Editing a minibinder against a zinc finger CGNR domain-containing protein

The target is a zinc finger CGNR domain-containing protein from Actinomycetes.

Target sequence: MTTETDFRFDGGATWLNLLATRGQSFGTRPIERIGTPEAGRRWLGLVGFPPQDELSDADLAGLVRLREALRELAMAAVAGREPAAEAAQEVRAIATIPAKPAWRDQVAGMPFDTALAAIAVQALVTLQGPDRQLLHQCAEVDCRWVFLDTSGRRHWCPSPACASRGRVRAHRARQGSMARPEADPAPH

Starting binder: DSLDVAMNLVFYFMFTFPGAEKNPSFRKIYDIVQKFPDGNPSPKELKEAMKEILDKFDKLASDSSFSERDRRTFKYVRDQIEEEIEEEE

This is the structural model for those sequences.
């Protein structure tokens, strides 16, 4: 088992943890953690939205589309820009509840579309509500995961790997600056 | 409409908070929205239902078993539902 294939649940909300099912999204080798219908179903079960049926390939594609639309909305929010209209429209369309919900303790699972609607509604409440100001983006250039930072002090997401890589980059930048002060000695 | 907004927000809280199905306020809100399949209540039934939903969100917003952050979200949700009701009147 590798840590790069493990799901992350420390983003602060389910919809933000969905974003992390694609790791290193902005690097040269992104990691897809829900690459099969079985993996997508497993993820939904782990976050408390177990589908009542197996996922089709079309269902998985829909989950992945929701994830990427939500990534755009999250990134637009942290950047202070308008999101792509197509992404906003897709999230709003998914946020419509298609059937009556049932309590989780009364049924073995829920319709797939109901699970997606719940995730989309959670995202919209975050983006339009008081938690919006807690949204932060990981500073690691290959990651850029948007997560909830209740401390207001984080530069990296909760992943230890991102903080470790960022500290190594900062150390090397300081060494490189020290290694050439006479070549460019403005502060000397 | 306001009932559709309330149903979506109940959905959010049912699936966001583990154990919500055991919380009396969430259960009451859920029971209320289950009475309105197709969204066709009488005006009196709607008024009574929405008042009770607002009361339950007020209780959630004051419930110290939830974090202050969660209580602020419950207050926000409550205010959005009330705003929708007032626009319909």
């Amino acid at each position: 088992m590798t840590t790069e294939t493990d799901f992350r649940f420390d983003g602060g909300a389910t919809w933000l943890n969905l974003l992390a099912t694609r790791g290193q999204s902005f690097g040269t080798r992104p990691i897809e953690r829900i690459g099969t219908p079985e993996a997508g179903r497993r993820w939904l079960g782990l976050v408390g939205f177990p589908p009542q049926d197996e996922l089709s390939d079309a269902d998985l594609a829909g989950l992945v589309r929701l994830r990427e639309a939500l990534r755009e909305l999250a990134m637009a929010a942290v950047a202070g820009r308008e999101p792509a209209a197509e992404a906003a429209q897709e999230v709003r369309a998914i946020a419509t509840i298609p059937a009556k919900p049932a309590w989780r303790d009364q049924v073995a699972g829920m319709p797939f579309d109901t699970a997606l609607a719940a995730i989309a509604v959670q995202a919209l409440v975050t983006l339009q509500g008081p938690d919006r100001q807690l949204l932060h983006q990981c500073a690691e250039v290959d990651c850029r995961w948007v997560f909830l930072d209740t401390s207001g002090r984080r530069h990296w997401c909760p992943s230890p790997a991102c903080a470790s890589r960022g500290r190594v980059r900062a150390h090397r930048a300081r060494q490189g600056s020290m290694a050439r002060p006479e070549a460019d000695p403005a502060p000397h | 409409d306001s009932l559709d907004v309330a149903m979506n927000l109940v959905f959010y809280f049912m699936f966001t908070f583990p154990g919500a199905e055991k919380n009396p306020s969430f259960r009451k809100i859920y029971d209320i929205v289950q009475k309105f399949p197709d969204g066709n209540p009488s005006p009196k039934e709607l008024k009574e239902a929405m008042k009770e939903i607002l009361d339950k969100f007020d209780k959630l917003a004051s419930d110290s078993s939830f974090s202050e952050r969660d209580r602020r979200t419950f207050k926000y949700v409550r205010d959005q539902i009330e705003e929708e009701i007032e626009e319909e009147e």

All structures and binding changes here are computed predictions, not laboratory measurements.

Candidate 1 is M7H, in binder helix 1, where M7 only grazes target I97. With this edit, predicted association is on par with the parent, meaning the best design so far, here the starting binder. H7 hydrogen-bonds to the backbone of target A99 and rests against A99 and P101. Binder N8 gains a backbone bond to target A95 but stops packing against I97, so gains and losses may cancel. The edit is not kept.

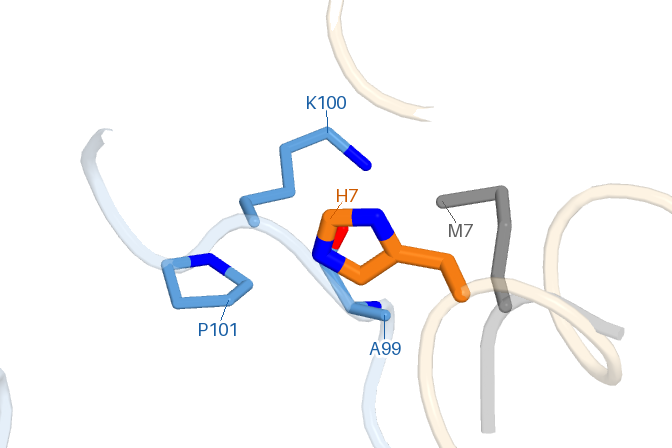
M7H beside target A99, K100 and P101, with the old side chain gray, the new one orange and target residues blue. Throughout, dashed lines are the polar contacts of just the one model drawn; a bond that most other predictions lack is treated as absent in the text.

Candidate 2 combines F11Y, M14K and F15M in helix 1. F11 touches target I97, P101 and T114. M14 lies against target P101 and W103, with a backbone hydrogen bond to R104, and F15 meets target F49, R104, M110 and A118. The modelled interaction benefits. The binder shifts, bringing Y11 against target A99, M110 and T114, and M15 against target T14, F49, A118, I119 and Q122, while K14 has no lasting contact. Binder D4 reaches target P98, and binder N8 trades its packing for hydrogen bonds to the target backbone at A95 and I97. The new seating may explain the gain, but no single edit can be credited. All three carry forward.

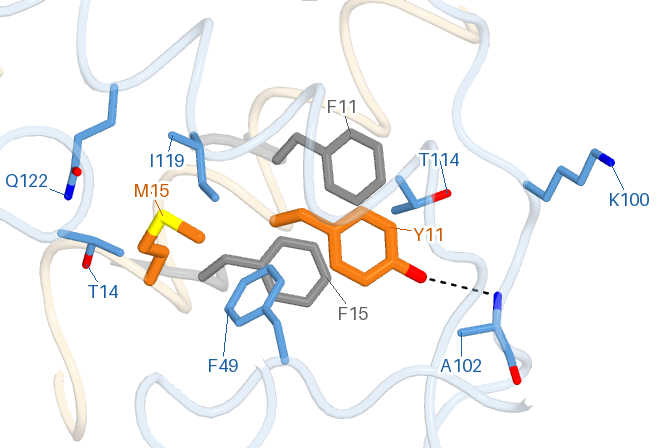
F11Y and F15M among target T14, F49, T114, I119 and Q122.

Candidate 3 is N8D, at the helix 1 asparagine that bonds to the backbone of target A95 and I97. The prediction flags it as probably looser than the parent. D8 only skims target A95 and I97 through A99. Asparagine can donate hydrogen bonds to backbone carbonyls and aspartate cannot, which likely explains the loss. N8 stays.

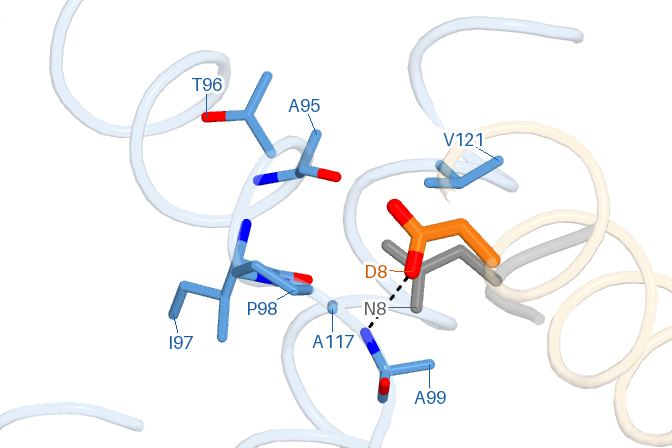
N8D beside the target stretch from A95 to A99.

Candidate 4 is T16Q in helix 1, where T16 hydrogen-bonds to target Q122. For this binder, computed association is strongly disfavored relative to the parent. Q16 finds no stable partner, binder M15 loses target A118 and Q122, and binder R72 loses target P130. Binder L9 gains packing with target V121, and binder Y76 a backbone bond to target Q128. The longer side chain may fit poorly and unsettle its neighbors. T16 stays.

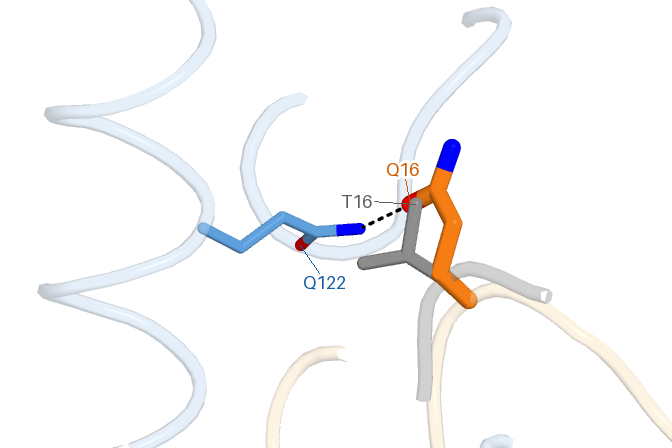
T16Q beside target Q122.

Candidate 5 combines Y11R in helix 1, P37A in helix 2 and R72L in helix 4. Y11 touches target A99, M110 and T114, P37 touches target P101, and R72 touches target P130. The predicted interaction suffers badly. The binder cannot be placed reliably, leaving no new contacts to read. A charge at the largely nonpolar site of Y11 is one possible cause, but the edits are not separated. None is kept.

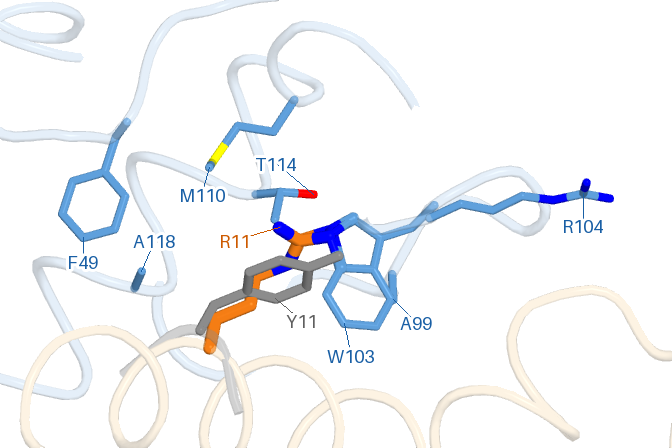
Y11R with target F49, A99, M110 and T114.

Candidate 6 combines N8D and T16Q with Y30K in helix 2. N8 bonds to the backbone of target A95 and I97, T16 bonds to target Q122, and Y30 just brushes target R104. This set is flagged as probably much looser than the parent in the prediction. No dependable binding pose emerges. N8D and T16Q each hurt alone and could account for this, so the effect of Y30K is unknown. The parent stands.

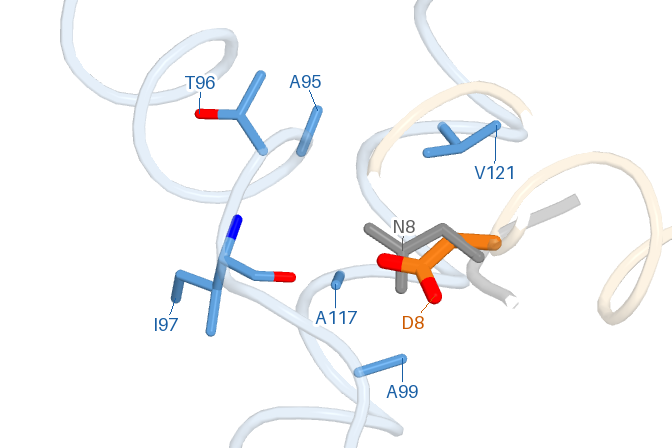
N8D near target A95, I97 and A99, with the variant laid onto the parent's pose.

Candidate 7 is R69S in helix 4. R69 lies against target D131 and L134 and forms a salt bridge with D131. With serine here, predicted association is heavily disfavored. The binder's placement becomes uncertain, plausibly because serine has neither the charge to pair with the aspartate nor the length to reach the leucine. R69 stays.

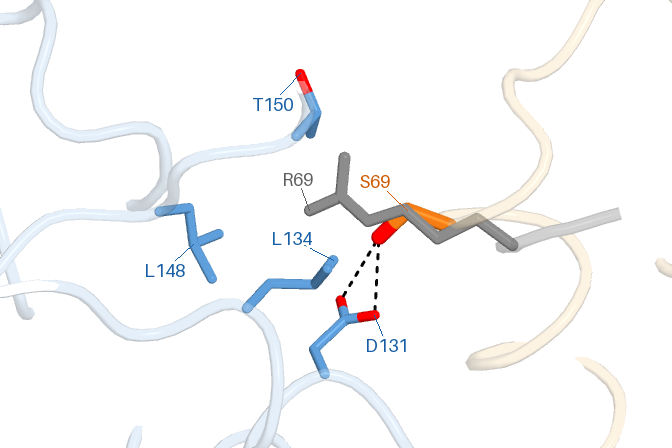
R69S with target D131, L134, L148 and T150.

Candidate 8 is R72M in helix 4, where R72 leans on target P130. The modelled interaction is essentially unaffected. M72 keeps that contact, and binder N8 adds a backbone bond to target A99. The proline probably needs only the nonpolar stem of arginine, which methionine can mimic. The edit is not kept.

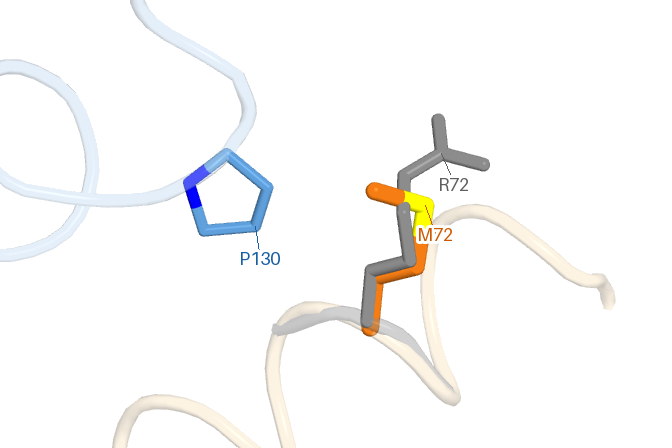
R72M beside target P130.

Candidate 9 is Y76W in helix 4, where Y76 covers target V125, Q128, G129 and P130. Its predicted binding is flagged as probably indistinguishable from the parent's. W76 covers the same residues, while binder N8 gains a backbone bond to target A99 and binder V77 loses target V125. Either aromatic ring seems adequate for this surface. Y76 stays.

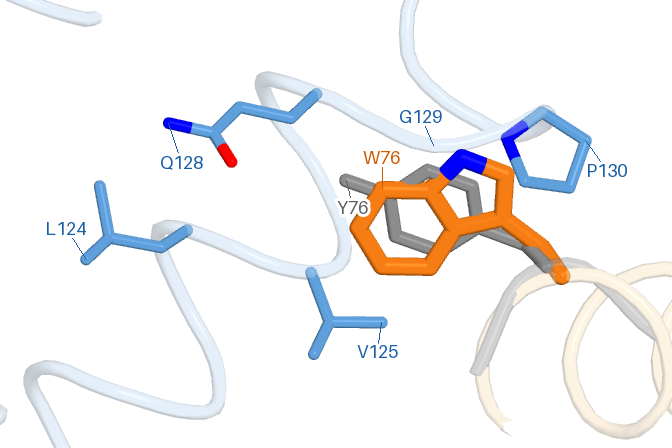
Y76W with target V125, Q128, G129 and P130.

Candidate 10 is Y12H in helix 1, where Y12 sits against the target helix at V121, Q122 and V125. For the binder carrying it, computed association is strongly disfavored. H12 touches the same residues, and binder Y76 gains a backbone bond to target Q128, so the contacts do not explain the drop. Perhaps a smaller, more polar ring buries the valines less well. Y12 stays.

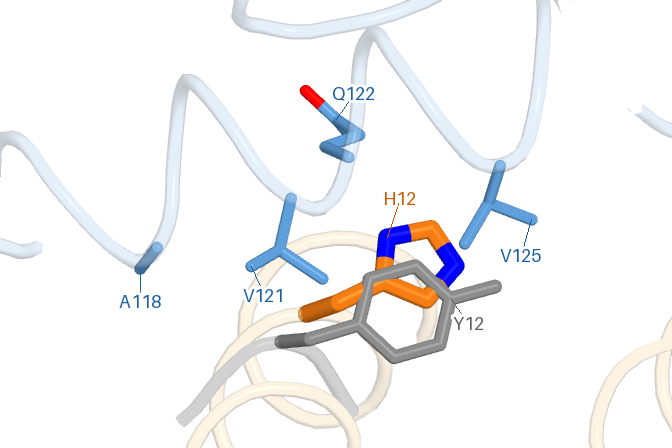
Y12H with target A118, V121, Q122 and V125.

Candidate 11 is T16E, at the helix 1 threonine that bonds to target Q122. The predicted interaction suffers greatly. E16 hydrogen-bonds to target T14 and Q122, and binder N8 and L9 gain packing with target A117 and V121, respectively. However, binder Y11 loses target A99, binder Y12 loses target V121, and binder M15 loses target A118. Together with T16Q, this suggests that a long polar side chain here costs more in nearby packing than hydrogen bonds repay. T16 stays.

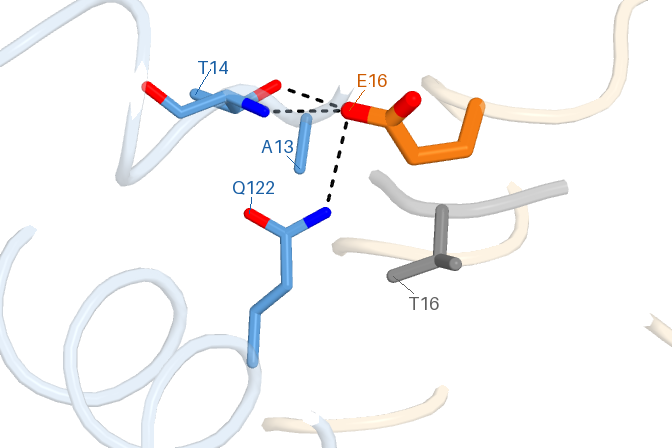
T16E with target A13, T14 and Q122.

Candidate 12 is R69P, at the helix 4 arginine that pairs with target D131 and touches L134. The prediction flags it as probably far looser than the parent. No reliable pose is found. Proline may distort the helix, but serine fares similarly, so losing the arginine's charge and reach is the simpler explanation. R69 stays.

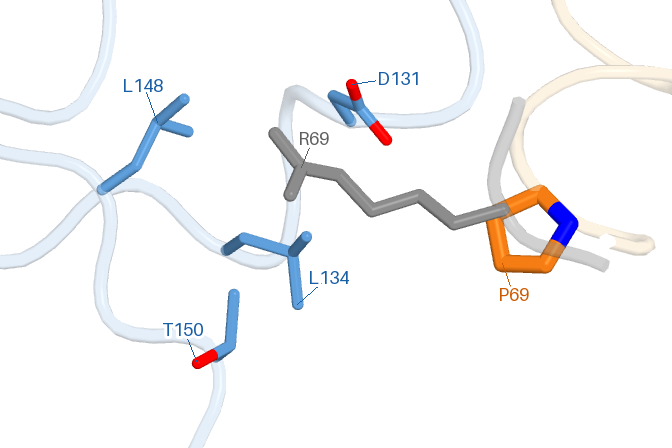
R69P with target D131, L134, L148 and T150.

Candidate 13 is Q34I in helix 2, where Q34 contacts target R104. With isoleucine, expected association is level with the parent. I34 makes only glancing contact with target A102, W103 and R104, suggesting a peripheral position that contributes little. The edit is not kept.

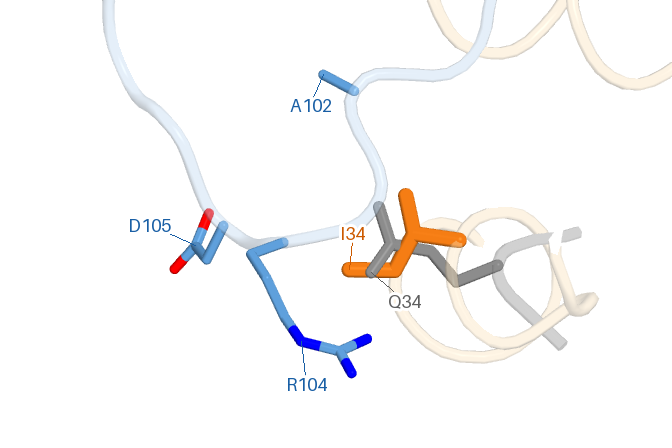
Q34I with target A102, R104 and D105.

Candidate 14 is D4Q, near the start of helix 1, where D4 rests against target P98. The modelled interaction benefits. Q4 keeps that contact and hydrogen-bonds to the backbone of target A99, as binder N8 now does too. That N8 bond also appears with R72M and Y76W without a gain, so the likelier cause is glutamine itself, a neutral hydrogen-bond donor replacing a negative charge beside the target loop. D4Q carries forward.

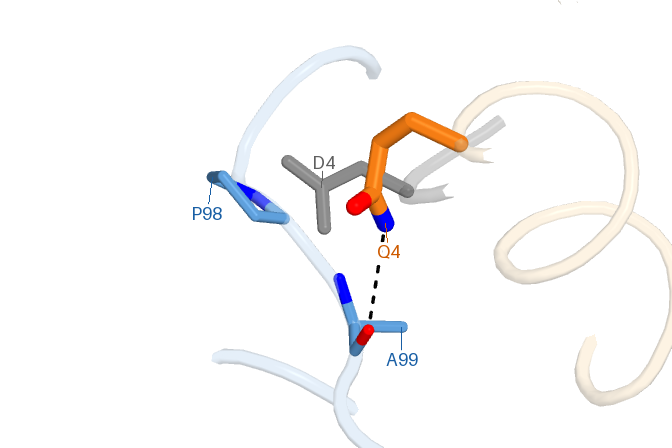
D4Q beside target P98 and A99.

Candidate 15 is L9Q in helix 1, where L9 scarcely reaches target V121. The prediction flags it as probably tighter than the parent. Q9 hydrogen-bonds to the backbone of target A95, and the binder shifts. Binder N8 gives up its own bond to A95 and settles against target P98, while binder Y12 gains a backbone bond to target I97 and packing with A99. Binder Q4 loses its packing with target P98, and binder Y11 loses a backbone bond to target K100. The added amide appears to let helix 1 engage the target backbone in a more favorable arrangement. L9Q carries forward.

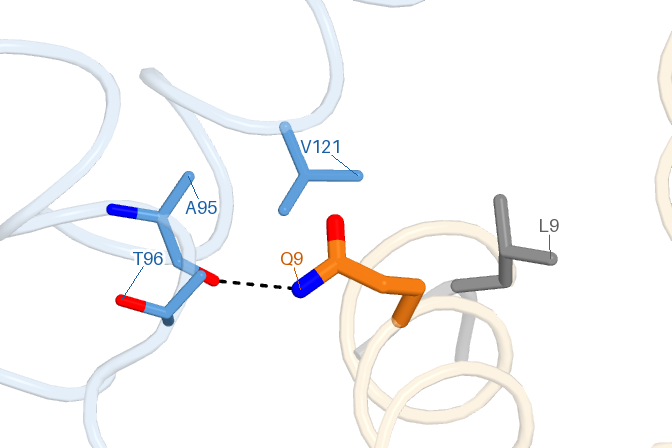
L9Q with target A95, T96 and V121, the old binder laid onto the new pose.

The best design overall carries D4Q, L9Q, F11Y, M14K and F15M. It is predicted to bind far better than the starting binder, with a confidently modelled interface.

Final binder: DSLQVAMNQVYYFKMTFPGAEKNPSFRKIYDIVQKFPDGNPSPKELKEAMKEILDKFDKLASDSSFSERDRRTFKYVRDQIEEEIEEEE

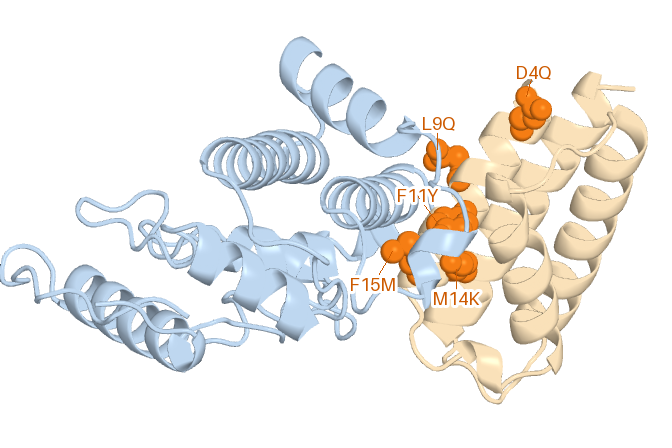
The whole final complex, with the target pale blue, the binder pale orange and side chains that differ from the start as orange spheres.

The predictions favor a binder whose helix 1 offers hydrogen-bond donors to the target backbone from A95 to A99. Neutral amides suit binder positions 4, 8 and 9, although Q4 is no longer a clear contact in the final pose. Tyrosine is favored over histidine at binder position 12, where it ends up bonding to that same backbone while covering target T114, A117, A118 and V121. Binder Y11 rests on target A99, and binder M15 meets a mostly nonpolar patch of target F49, M110, T114 and A118, but these edits are supported only as a group with M14K. The compact threonine is preferred at binder position 16, beside target Q122.

On helix 4, the predictions favor arginine at binder position 69, paired with target D131. Around target P130 they are more permissive, accepting arginine or methionine at binder position 72 and tyrosine or tryptophan at 76. The binder changes they disfavor are aspartate at 8, histidine at 12, glutamine or glutamate at 16, serine or proline at 69, and the combination of Y11R, P37A and R72L. An added hydrogen bond does not by itself improve predicted binding, especially when nearby packing gives way.